# Single replacements in a nanobody designed against a carboxypeptidase regulatory-like domain

The starting design is a nanobody (VHH) that lies across the loops and strands of its target, a carboxypeptidase regulatory-like domain-containing protein from Betaproteobacteria. Nothing here rests on measurement; every structure and effect on binding is a prediction.

Target sequence: MSRRRVLLQAALGAAMLCLAPKDAAQPFMGQTVPVQGQLVSRNQGPVPGLTVFLLHPMLGRSMPSITDQYGRFGWVAIPLRPEAYFLEIYWGPNLVYRQAVQVMQPLTIAPIFL

Starting design: QVQLQESGGGLVQPGGSLRLSCAASGRTSNIYSTSWFRQAPGKEREFVAVALSFGGRTFYADSVQGRFTVSRDDAKNTVYLQMNSLKPEDTAVYYCAIKKLTSSGRFRSYWGQGTQVTVSA

Folding the sequences together gives this model.
């Protein structure tokens, strides 16, 4: 869908508004950016197979991102928002980490130690 | 608490094989993963392989992919590292480690004492 278009297309977004502030062809609300990060074990090993979400207070929860063999996670298209997101990490039903994150441009989150 | 007992190390010729064992006893609940690490003299300890408790998924360092296999025997609370096509650069002390979720909601790691593997030309 146009609103969820791949973030790496930085020039365009799409959303429906009554008026665009600058008469742009598309409202700013449709813009998204990539977000990525890595879980790092305190014992220097990877932290694979954990489920990571970004939770926005108004937009809700992102699609899940499962950490890979290097503990890496990410999304290609997270909406740009002035409100902080919460990064939440789960092992099964257990919340094991939560951190507020600002998403105002393409973002690589600092390594998270578990 | 949980205790780990490693075995199976030794001296082997290049191209040979060894199987390491890591037996867990004591408090073995809430284990997220069991991992193998190794440390060669003068080098930092490095990740070798990990087995996740859910789903049975395994992951390997690039340097051992295709040569090493981690497996579990749940009846014996034992994790194995099968090492094939051994090379001199595999010479190291091999450590078993478990990562568990504690009641505080945090992961904590527990380590064995290590077992020496020597691959000598």

Numbering runs sequentially along each chain, not by an antibody scheme. The binder's Y32 (CDR1), L101 and F107 (both CDR3) gather around target W91, in a largely nonpolar patch of strands. The binder's L52 and F59 (CDR2), with framework residues F37, F47 and W111, follow the target loop from N43 to P48. Binder Y32, K99 and S109 supply hydrogen bonds. Each design is compared with the template, meaning the best design up to that point.

## 1. L to D at position 101

As a variant of the template, the design with L to D at position 101 is predicted to be a much weaker binder. The CDR3 leucine rests against target W91 and N94, whereas the aspartate variant cannot be placed reliably. A carboxylate is costly to strip of water and probably suits the tryptophan's surface poorly.

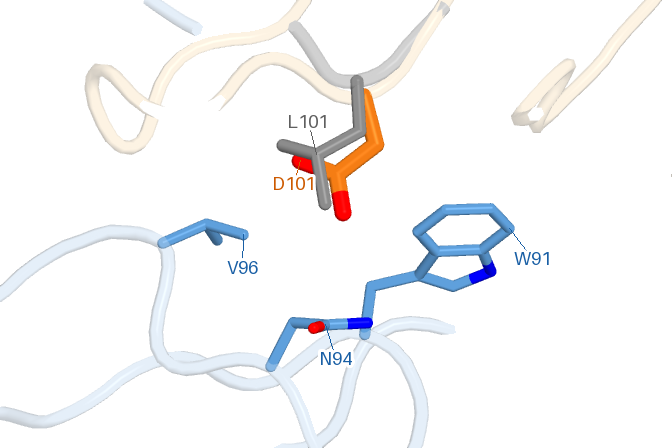
L to D at position 101, laid onto the earlier pose, with the old side chain in gray, the new in orange and target W91, N94 and V96 in blue. Dashes in these pictures mark polar contacts in a single prediction; the text follows the consensus of the predictions, so the two can differ.

## 2. F to L at position 54

In a word, the predicted effect of F to L at position 54 is favorable. The CDR2 phenylalanine has no consistent contact with the target, while leucine grazes target W91 and G92, and binder N30 now also meets W91. The smaller side chain may let neighboring loops settle around the tryptophan. This design becomes the template.

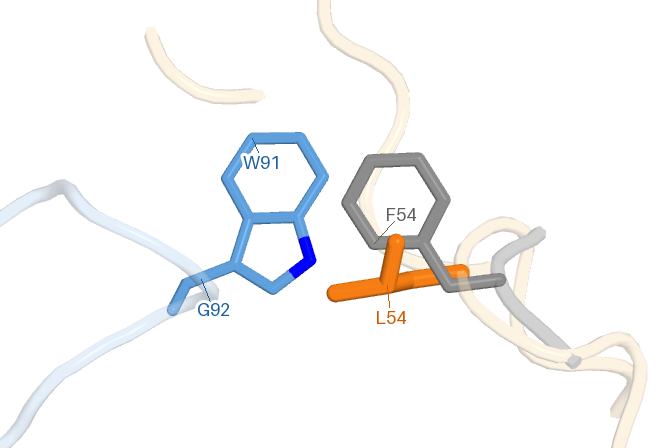
F to L at position 54, with target W91 and G92.

## 3. Y to R at position 32

Carrying Y to R at position 32, the binder is expected to interact far more weakly than the template. Tyrosine lies against target V47, L50 and W91 and hydrogen-bonds to the backbone of P48. With arginine, no dependable binding arrangement emerges, plausibly because a flexible, charged chain cannot substitute for a ring among nonpolar neighbors.

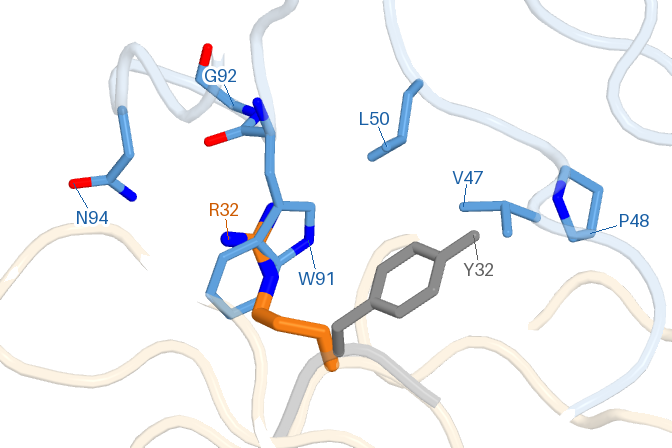
Y to R at position 32, laid onto the earlier pose, with target V47, P48, L50 and W91 among the residues drawn.

## 4. I to W at position 31

Replacing I with W at position 31 pushes predicted binding sharply downward. Both side chains only brush target W91, so the added bulk gains nothing, and the adjacent binder N30 loses its contact with W91. Tryptophan may disturb CDR1, although so small a change in contacts does not fully explain the loss.

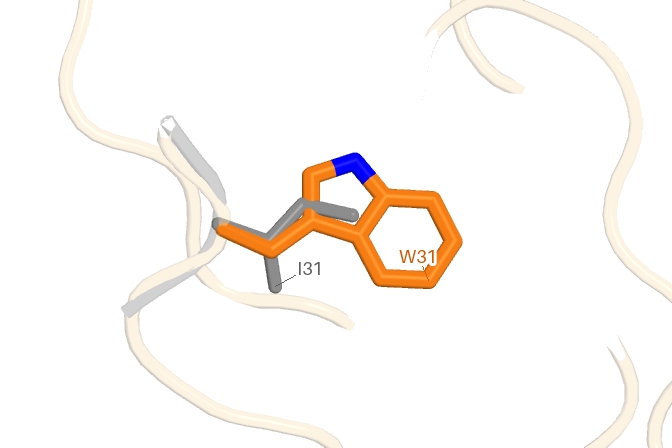
I to W at position 31, with no target residue near enough to be drawn.

## 5. Y to I at position 32

Once Y is changed to I at position 32, the modelled interaction is severely undermined. Isoleucine still reaches target L50 and W91 but gives up V47 and the hydrogen bond to P48. The binder also shifts: its F37, F47 and F59 lose target G45, P46 and P48, respectively, while new contacts form with target G49, D68 and Q69. Nonpolar character alone seems insufficient to keep the binder in register.

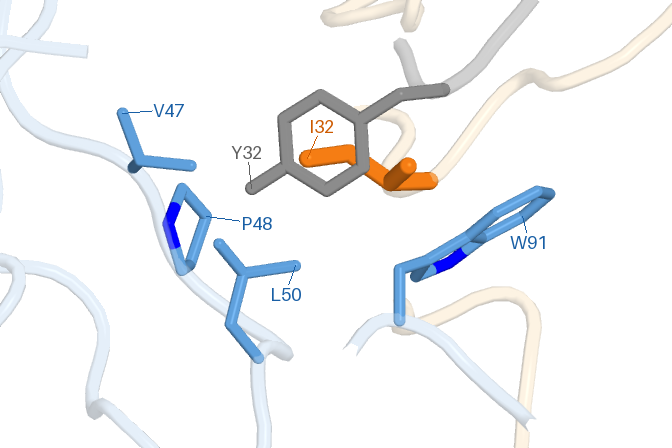
Y to I at position 32, with target V47, P48, L50 and W91.

## 6. F to V at position 107

Were the binder to take on F to V at position 107, the predicted result would be a large loss of binding. The CDR3 phenylalanine bridges target W91, V96 and L114, and the valine variant finds no convincing placement. Valine is nonpolar too, but probably too short to span these residues.

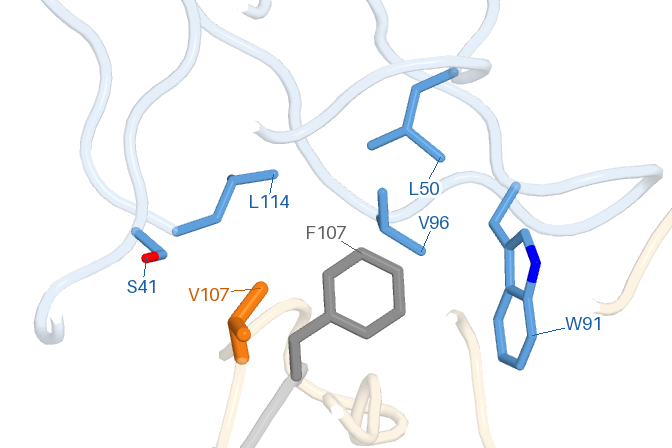
F to V at position 107, with target S41, L50, W91, V96 and L114.

## 7. L to S at position 101

With L to S at position 101, the design is predicted to be a far weaker binder than the template. Leucine in the current template touches target V96 as well as W91 and N94; serine retains only W91. Since serine is uncharged, this position appears to need nonpolar bulk and not merely the absence of charge.

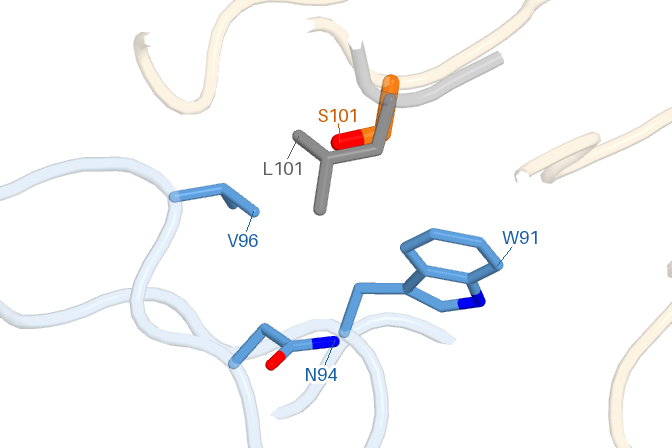
L to S at position 101, with target W91, N94 and V96.

## 8. L to D at position 52

The computed effect of L to D at position 52 is, in short, much worse binding. The CDR2 leucine leans on target P48, whereas aspartate keeps no regular contact, and binder N30 parts from target W91. A proline ring offers a carboxylate neither an opposite charge nor a hydrogen-bond donor.

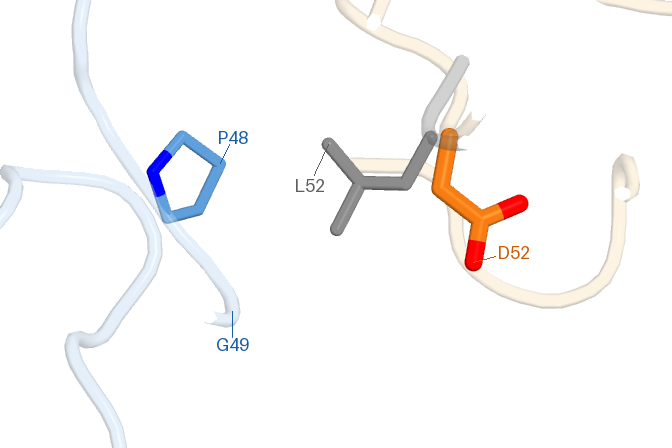
L to D at position 52, with target P48 and G49.

## 9. L to K at position 101

The binder carrying L to K at position 101 forms a predicted interaction far weaker than the template's. Leucine's contacts with target W91, N94 and V96 disappear, lysine makes no lasting ones, and the binder adopts a different pose. Taken with aspartate and serine, this suggests that the patch disfavors polar side chains whatever their charge.

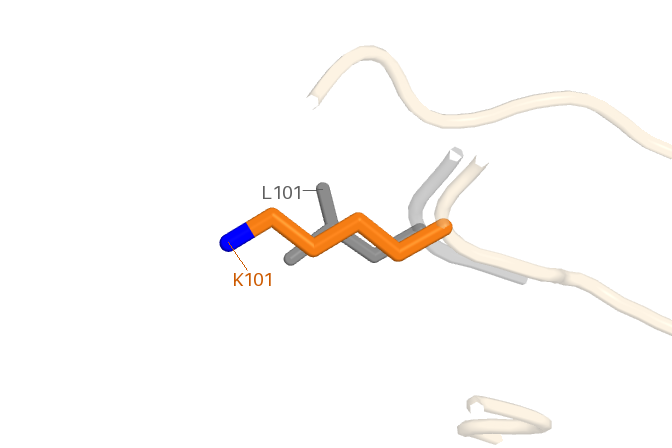
L to K at position 101, with the old binder laid onto the new pose and no target residue near enough to be drawn.

## 10. F to W at position 107

Replacing F with W at position 107 drives expected binding steeply downward. Tryptophan touches the same target residues as phenylalanine, W91, V96 and L114, so the contacts do not explain the result. Considering valine as well, one possibility is that the site is closely fitted to a single six-membered ring.

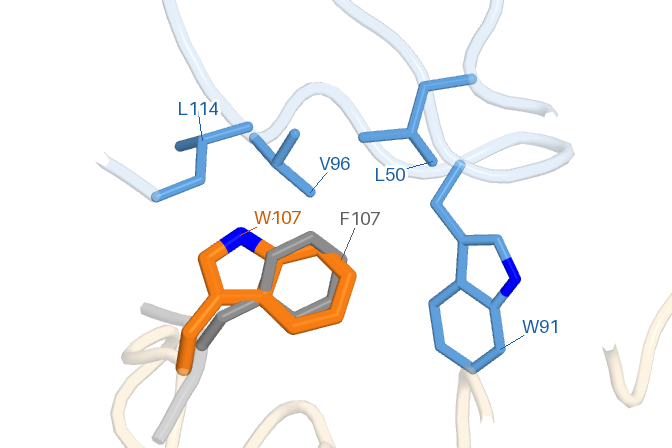
F to W at position 107, with target L50, W91, V96 and L114.

## 11. F to S at position 59

Once F gives way to S at position 59, the predicted interaction is weakened. Phenylalanine covers target P48 and Q69, while serine only skims Q69. Aromatic rings stack well against proline, and losing that pairing is a likely cause.

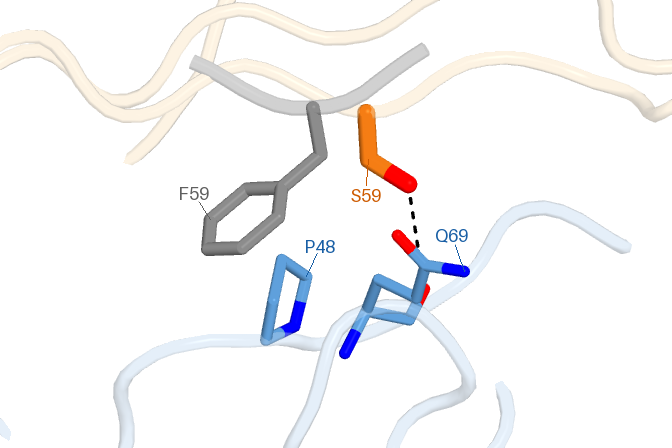
F to S at position 59, with target P48 and Q69.

## 12. L to S at position 52

Were the binder to adopt L to S at position 52, a large loss of binding would be expected. Like aspartate, serine fails to keep leucine's contact with target P48. The shared problem therefore seems to be missing nonpolar cover over the proline, more than charge.

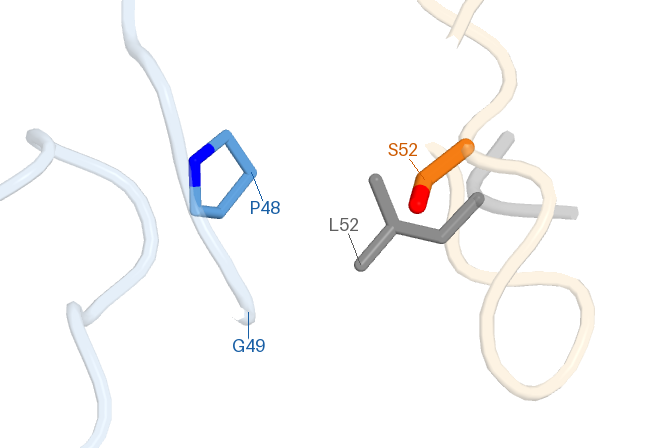
L to S at position 52, with target P48 and G49.

## 13. F to G at position 59

The design with F to G at position 59 is modelled as a much weaker binder than the template. Without a side chain, the position loses both target P48 and Q69. The drop is larger than with serine, perhaps because even the faint Q69 contact is gone, or because glycine loosens the backbone.

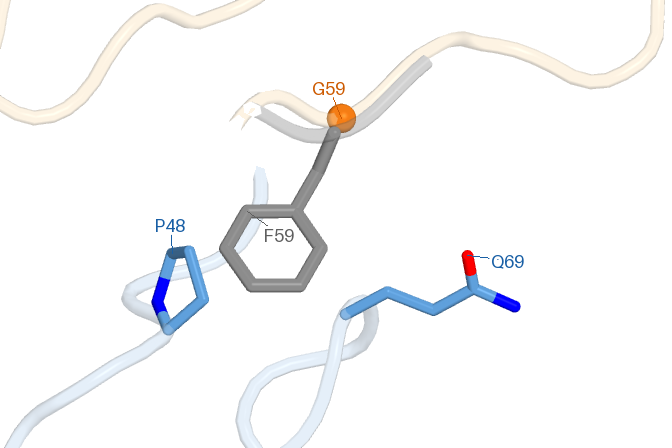
F to G at position 59, with target P48 and Q69.

## 14. S to D at position 109

Put in one word, the prediction for S to D at position 109 is better. This CDR3 serine hydrogen-bonds to target N43 in the starting design but has no persistent contact in the template. Aspartate lies against N43, re-engaging a polar part of the loop. The nearby target R42 may favor a negative charge, although no salt bridge is seen. This design becomes the template.

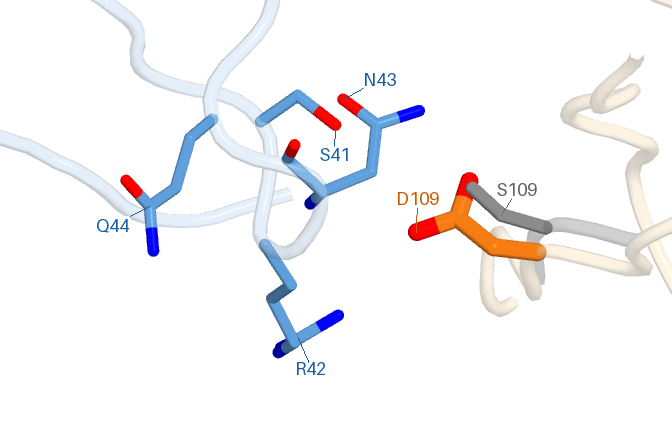
S to D at position 109, with target S41, R42, N43 and Q44.

## 15. Y to F at position 32

With Y to F at position 32, the binder's computed interaction is weaker than that of the template. The ring still meets target V47, L50 and W91, but the hydrogen bond to the P48 backbone goes with the hydroxyl. The loss is milder than with arginine or isoleucine, suggesting that both ring and hydroxyl contribute.

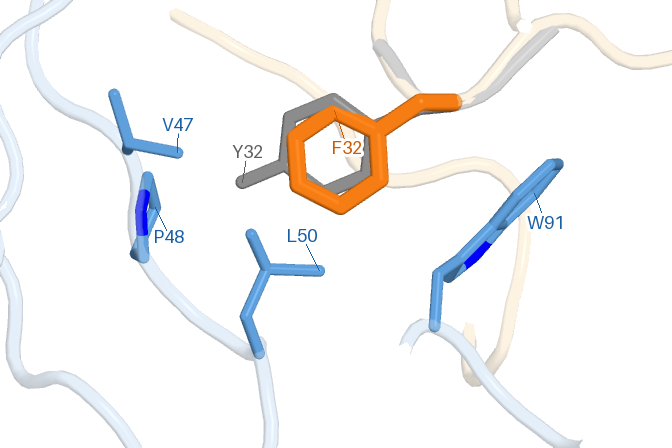
Y to F at position 32, with target V47, P48, L50 and W91.

## 16. K to H at position 99

Replacing K with H at position 99 sends predicted binding far downward. The CDR3 lysine hydrogen-bonds to target S41 and the backbone of L114, and the histidine variant has no well-defined placement. Shorter and mostly uncharged, histidine probably cannot link both partners. L114 ends the target chain shown, so its terminal carboxylate may also favor lysine.

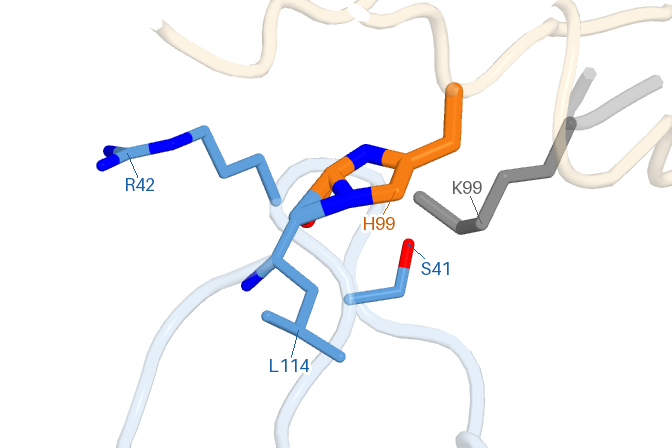
K to H at position 99, with target S41, R42 and L114.

## The final design and what the target favors

Design 14 is the best overall, carrying F to L at position 54 and S to D at position 109. Its interface is modelled with confidence, and it is predicted to bind far better than the starting design.

Final design: QVQLQESGGGLVQPGGSLRLSCAASGRTSNIYSTSWFRQAPGKEREFVAVALSLGGRTFYADSVQGRFTVSRDDAKNTVYLQMNSLKPEDTAVYYCAIKKLTSSGRFRDYWGQGTQVTVSA

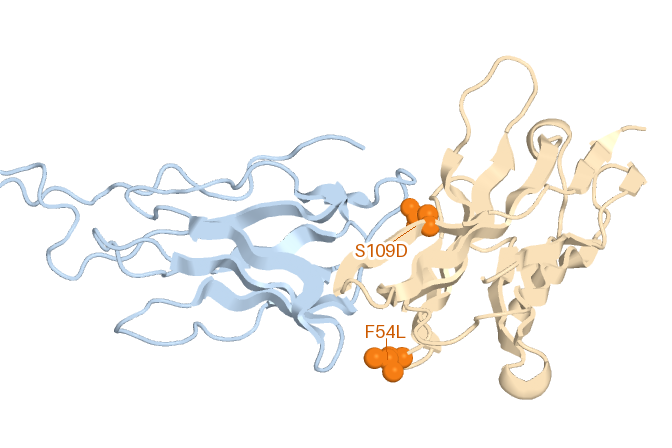
The whole final complex, with the target in pale blue, the binder in pale orange and the side chains changed from the start as orange spheres.

The predictions favor closely fitted, largely nonpolar side chains around target W91: tyrosine at binder position 32, with its hydroxyl bonded to the target backbone, leucine at 101 and phenylalanine at 107. Target P48 is best covered by leucine at binder position 52 and an aromatic ring at 59, and lysine at 99 suits target S41 and L114. Binder F37, F47 and W111 also line the interface, but their importance is untested.

Both predicted gains arise where the template's side chain lacks a consistent contact: leucine at 54 beside target W91, and aspartate at 109 beside target N43. The predictions argue against small or charged residues at the nonpolar contacts, against removing the hydrogen-bonding groups of binder Y32 and K99, and against enlarging binder position 31 or 107 to tryptophan.